# Fitting a nanobody to KAI2

A surface that mixes greasy side chains with exposed backbone poses a double chemical problem: a binder must cover the hydrocarbon without leaving buried polar groups short of hydrogen-bond partners. The site considered here, on the probable esterase KAI2 from Pentapetalae, had this character. No binding was measured for this account, and every structure and outcome in it is a prediction.

The target sequence, possibly a single domain of the protein: MGIVEEAHNVKILGSGEQTVVLAHGFGTDQSVWKHLVPHLVDDYKIILFDNMGAGTTNPDYFDFERYSSLEGYAYDVIAILEDLKIPGCIYVGHSVSAMIGVTASIARPDLFTKLVTVSASP

The starting nanobody (VHH): EVQLVESGGGLVQAGGSLGLSCSASGLDLDLYLFGWYRQAPGKQREFVARIAFLGVTDYADTVKGRFTISRDNAKNTVYLQMNSLKPEDTAVYYCSSTDVFGNEYWGQGTLVTVSS

Residues are numbered sequentially along each chain, without an antibody numbering scheme. Each round was compared with the reference, the best design up to that point.

## The CDR2 loop

Round 1 made the binder substitution A52->G. The starting design had no reliable placement on the target, so the alanine had no assignable contacts. The variant ranked better and became the reference, with G52 just grazing target F26 and F64. Losing the methyl group may have relieved crowding or let the loop bend more freely.

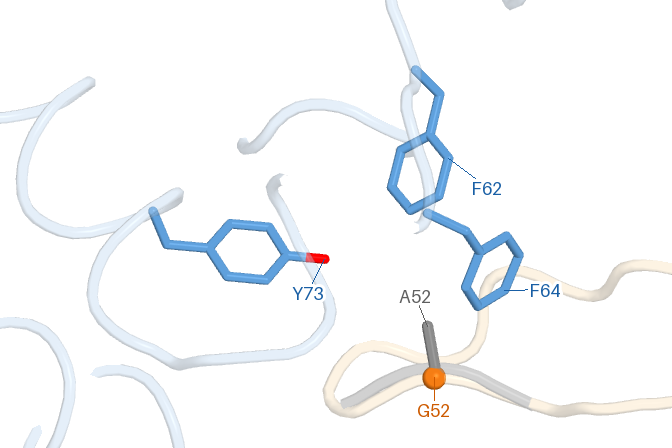
Binder A52->G, with the old side chain in gray, the new residue in orange and target F62, F64 and Y73 in blue. Only one of the repeated predictions is pictured each time, with dashes for its possible hydrogen bonds; the text follows the consensus of the predictions, so the two can differ.

Round 2 tried L54->I. The leucine lay against target G25, N51, Y73 and V96, and its backbone hydrogen-bonded to that of target G27. The ranking was about the same, so the reference stood. Isoleucine kept the hydrogen bond and the packing on target N51 and Y73, while binder F53 picked up target V96. The two isomers seemed roughly interchangeable.

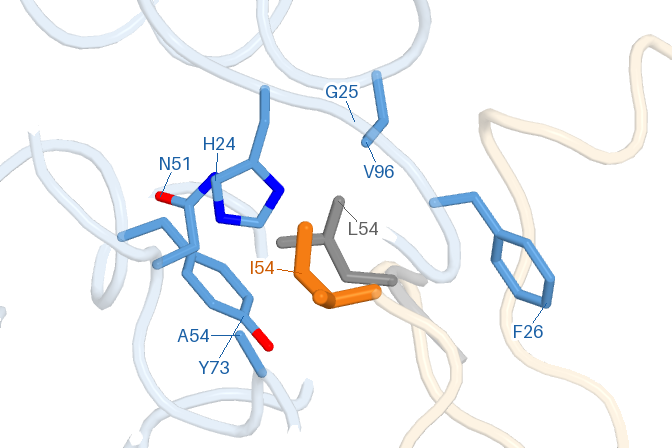
Binder L54->I among target G25, N51, Y73 and V96.

Round 3 combined D30->S/L54->I/V56->G. Binder D30, in CDR1, had skimmed target S95 and V96, L54 sat as before, and V56 rested on target G53 and F62. This set ranked better and was carried forward.

S30 and G56 made only faint contact, while I54 packed against target G25, N51, A54 and Y73 and kept the backbone bond. Binder L33, I51 and F53 gained contact with target F64, F26 and Y73, respectively. Smaller side chains may have let the loops settle closer, but no single substitution could be credited.

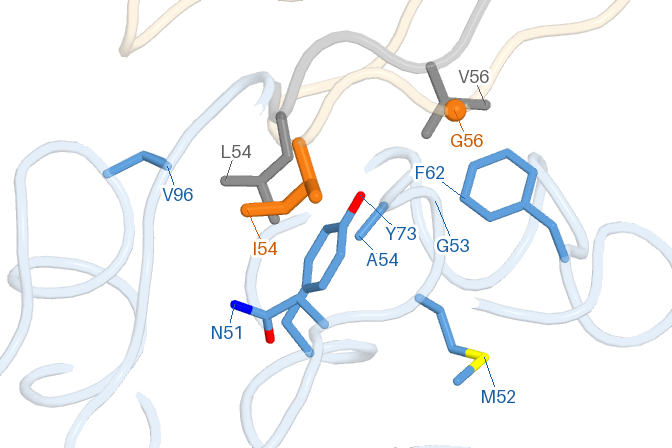
Binder L54->I/V56->G beside target N51, G53, A54, F62 and Y73.

In round 4, I54->F put a ring in place of that isoleucine, between target G25, N51, A54 and Y73. It ranked worse and was dropped. Phenylalanine reached further, adding target H24, F26, V96 and I100, and binder G56 gained a backbone hydrogen bond to target G53. However, the bond to target G27 disappeared, as did the packing of binder I51 on target F26. The ring probably displaced the loop's backbone, a cost that wider contact did not repay.

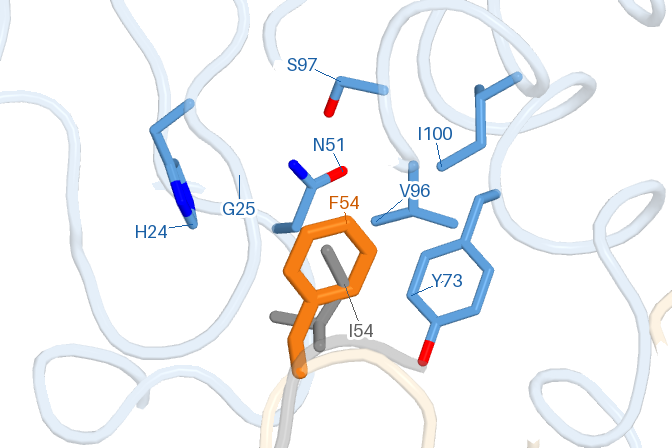
Binder I54->F with target H24, G25, N51, Y73, V96 and I100.

## Around target F64 and L70

Round 5 applied D58->H to a binder aspartate that leaned on target F64. The design ranked far worse and could no longer be placed reliably, so D58 stayed. With no new contacts to inspect, the reason was uncertain; the ring may have been too bulky, or the carboxylate may have been needed.

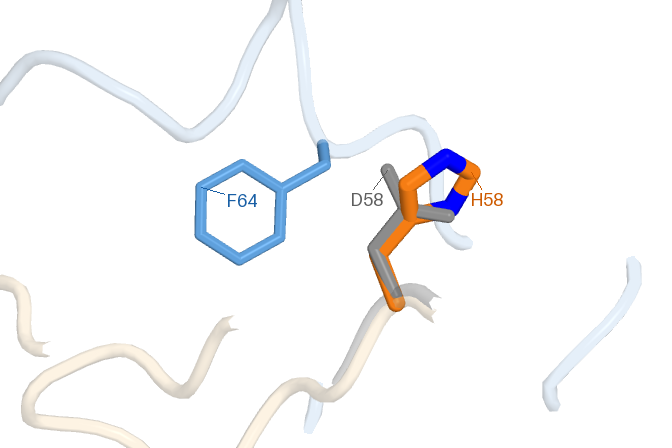
Binder D58->H near target F64, with the variant laid onto the earlier pose.

Round 6 brought V100->I to CDR3, where the valine touched target L70. Ranking better, it became the reference. The isoleucine also packed on L70, so the contacts did not explain the gain, though an extra carbon could plausibly have filled the space more snugly.

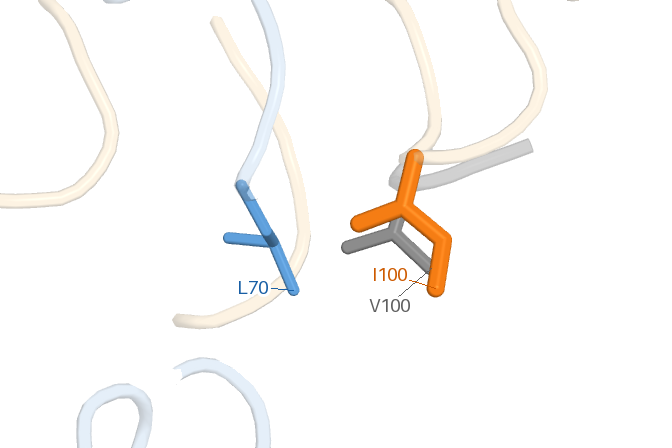
Binder V100->I next to target L70.

## CDR2 and neighboring CDR1

Round 7 introduced I51->L/G52->S/G55->I. Binder I51 had packed on target F26, while G52 brushed target F26 and F64, and G55 brushed target F26 and G53. The combination ranked far worse, gave no dependable pose and was discarded. Replacing two glycines may have strained the turn, although the three effects could not be separated.

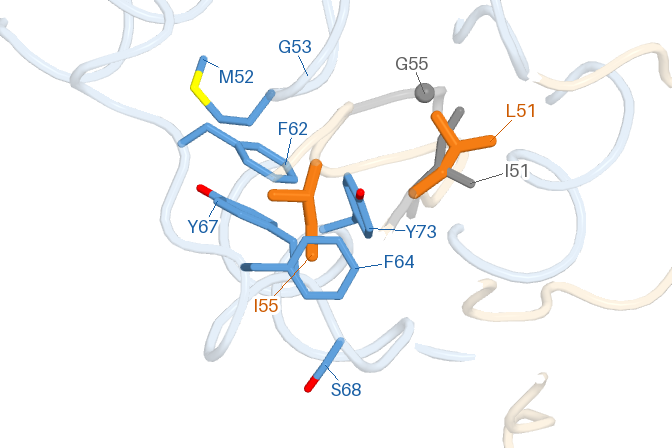
Binder I51->L/G55->I laid onto the earlier pose, near target G53, F62, F64 and Y73.

Round 8 tested I54->R. In this reference, the isoleucine contacted target G25, N51 and Y73 and held the backbone bond to G27. Arginine ranked far worse and was not kept. No credible complex emerged, perhaps because a long, charged side chain was costly to bury there.

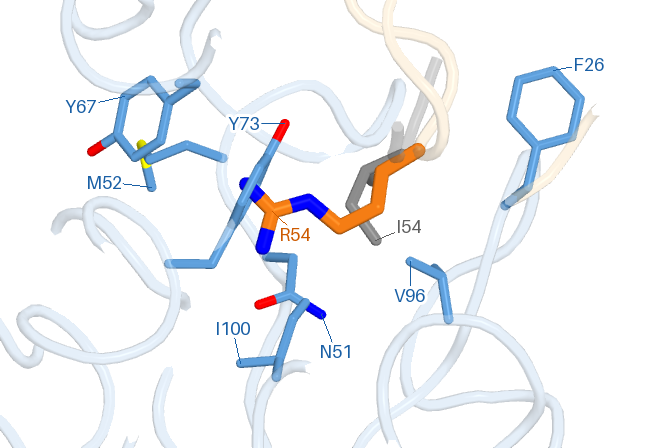
Binder I54->R laid onto the earlier pose, among target F26, N51, Y73 and V96.

Round 9 made S30->D/G52->A/I54->F. Binder S30 had lightly touched target S95 and V96, G52 had grazed target F26 and F64, and I54 sat as just described. The result ranked far worse, leaving the reference unchanged.

D30 packed on target F26 and hydrogen-bonded to target S95, A52 met target F64, and F54 again spread widely. Binder N73 also reached target F26. Yet the G27 bond was lost, binder L31 left target M99, and I51 left target F26. The pattern echoed round 4 and suggested a displaced loop, though any of the three substitutions could have contributed.

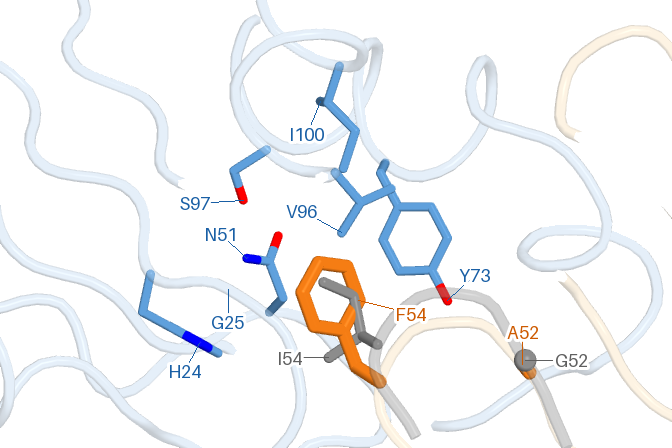
Binder G52->A/I54->F with target H24, G25, N51, Y73 and V96.

Round 10 used I54->Q, again replacing the side chain that lay on target G25, N51 and Y73. It ranked far worse, with no trustworthy placement, and isoleucine remained. Glutamine is uncharged and close to leucine in size, so its polarity was the likelier problem.

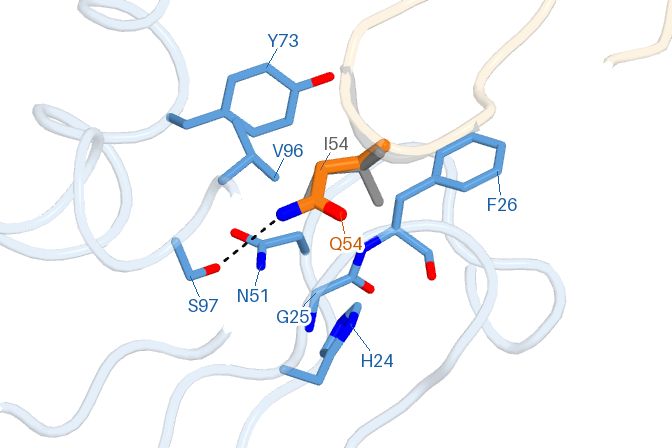
Binder I54->Q near target G25, F26, N51 and Y73.

## Binder residues facing target F64

In round 11, D58->Y replaced the aspartate resting against target F64. This variant ranked far worse, lacked a convincing pose and was set aside. An aromatic neighbor might seem to invite ring stacking, but the histidine and tyrosine results both suggested a need for something short or acidic.

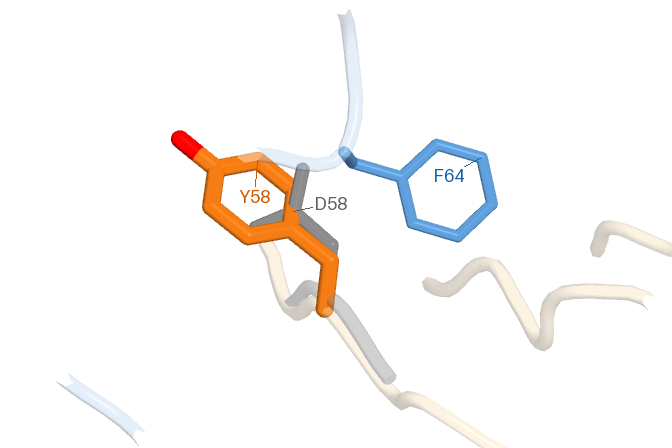
Binder D58->Y beside target F64, with the variant laid onto the earlier pose.

Round 12 paired L31->Y/L33->F in CDR1. Binder L31 had covered target V96 and M99, and L33 had covered target F64 and S68. The pair ranked far worse, so both leucines stayed. The binder's position became uncertain, possibly because one or both rigid rings could not fit where leucine had.

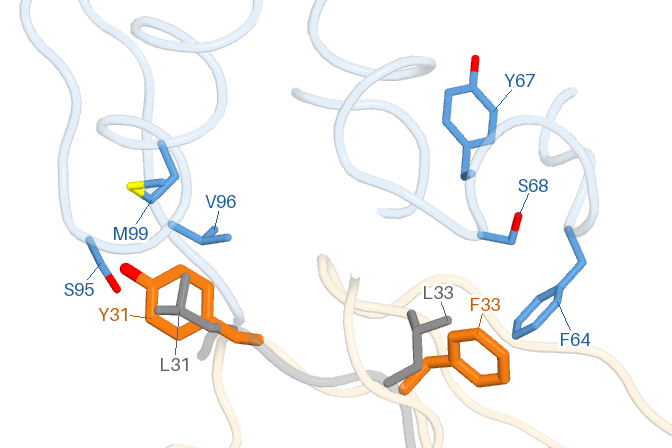
Binder L31->Y/L33->F with target F64, S68, V96 and M99.

Round 13 tried G52->L at the glycine that skimmed target F26 and F64. It ranked far worse and was rejected. The pose shifted, L52 found no stable contact, binder L31 lost target M99, and binder L33 and R50 lost target F64. Together with round 1, this implied that the loop had little room for a side chain here.

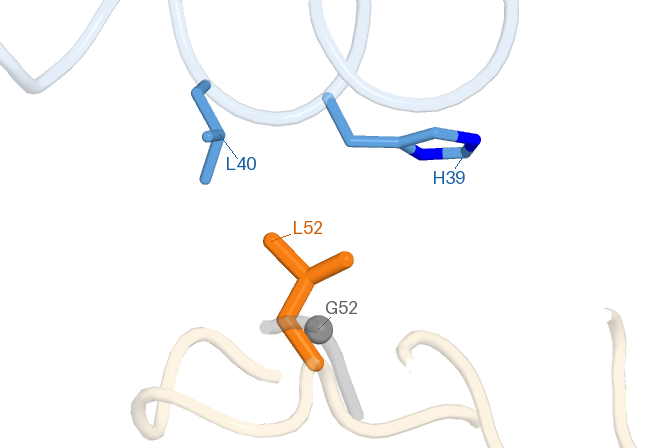
Binder G52->L, with the old binder laid onto the new pose and target H39 and L40 drawn.

Round 14 made R50->G, removing an arginine that packed on target F64 and formed a salt bridge with target E65. The design ranked better and took over as the reference. G50 scarcely reached F64, but binder framework residue F47 now packed there. Binder S30 met target F26, and G56 formed a backbone hydrogen bond with target G53, while L31 lost target M99 and I51 lost target F26.

The long arginine may have obstructed a closer fit. Exposed salt bridges often contribute little, because both charges already interact well with water.

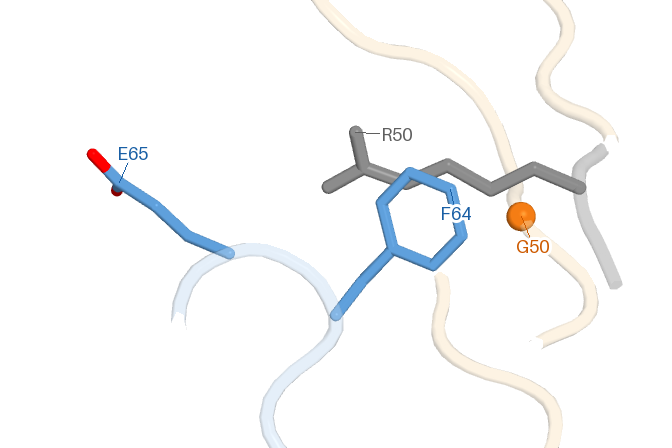
Binder R50->G beside target F64 and E65.

## Contacts with target M99 and F26

Round 15 put I100->Y into the binder, whose isoleucine now lay against target L70 and M99. Tyrosine ranked worse and was not retained. It touched the same residues, so the contacts offered no explanation; a branched aliphatic shape may simply have suited this patch better than a ring with a polar tip.

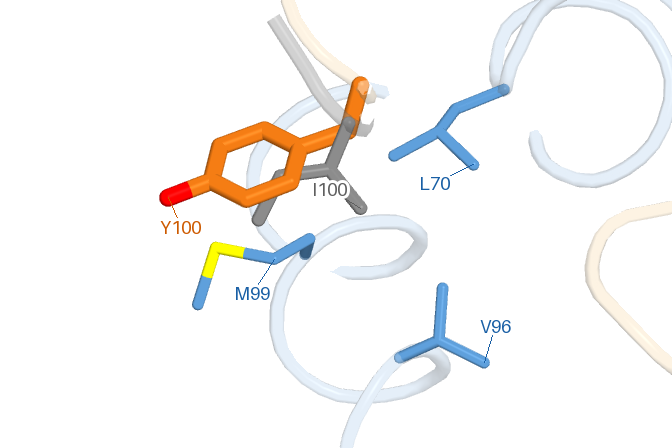
Binder I100->Y with target L70, V96 and M99.

Round 16 combined S30->T/I51->S. Binder S30 had packed on target F26, and I51 by now only brushed target F64. The pair ranked better and was kept. T30 and S51 retained those same contacts, while binder I54 lost its packing on target A54. These changes did not account for the gain, and neither substitution was tested alone.

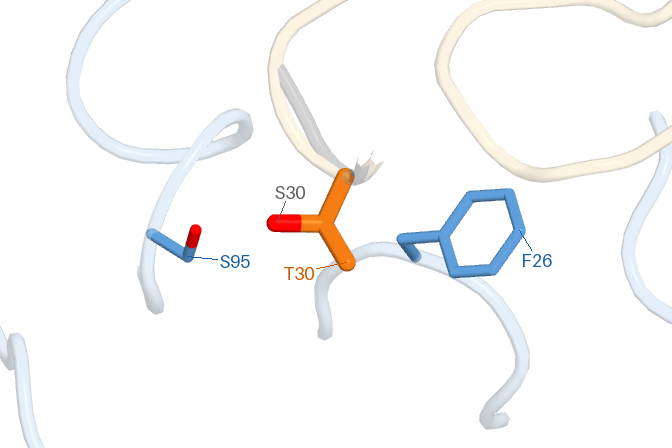
Binder S30->T near target F26 and S95.

## The interface as a whole

The round 16 design was the best overall and ranked far better than the start, with a confidently predicted interface. It carried D30->T/R50->G/I51->S/A52->G/L54->I/V56->G/V100->I.

Its sequence: EVQLVESGGGLVQAGGSLGLSCSASGLDLTLYLFGWYRQAPGKQREFVAGSGFIGGTDYADTVKGRFTISRDNAKNTVYLQMNSLKPEDTAVYYCSSTDIFGNEYWGQGTLVTVSS

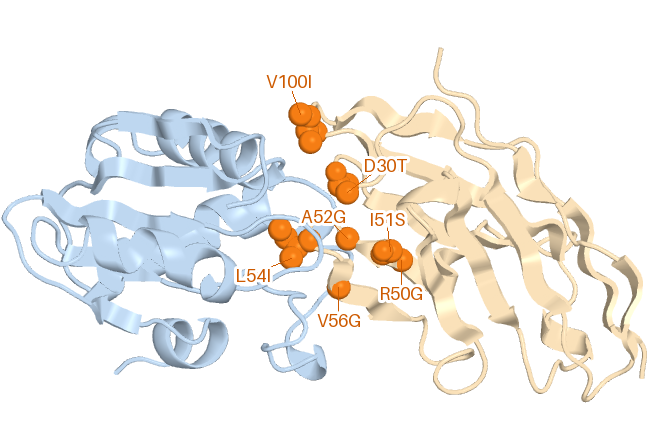
The final complex, with the target in pale blue, the binder in pale orange and side chains that differ from the start as orange spheres.

The predictions favored a hydrophobic CDR2 tip held by backbone hydrogen bonds. Binder F53 covered target S69, L70, Y73 and V96, while I54 packed on target G25, N51 and Y73 and bonded to G27. Position 54 suited isoleucine or leucine; phenylalanine was disfavored, and arginine and glutamine much more so. Around this tip, the preferred residues were small: glycine at binder positions 50 and 52, each tested alone, and S51, G55 and G56, supported only by combined substitutions.

Binder L33, F47 and D58 gathered around target F64. D58 also packed on target F62 and hydrogen-bonded to the F64 backbone, and it was preferred to either ring despite the nearby negative charge of target D63. Binder T30 and R71 lay against target F26, L31 against target V96, and I100 against target L70 and M99.

Overall, the predictions favored medium-sized aliphatic side chains at binder positions 54 and 100, the leucine pair in CDR1, aspartate at 58 and room for the CDR2 backbone to approach the target. They argued against polarity at 54, bulk at 50 or 52, and aromatic replacements at the positions tested, even when a ring touched more of the target.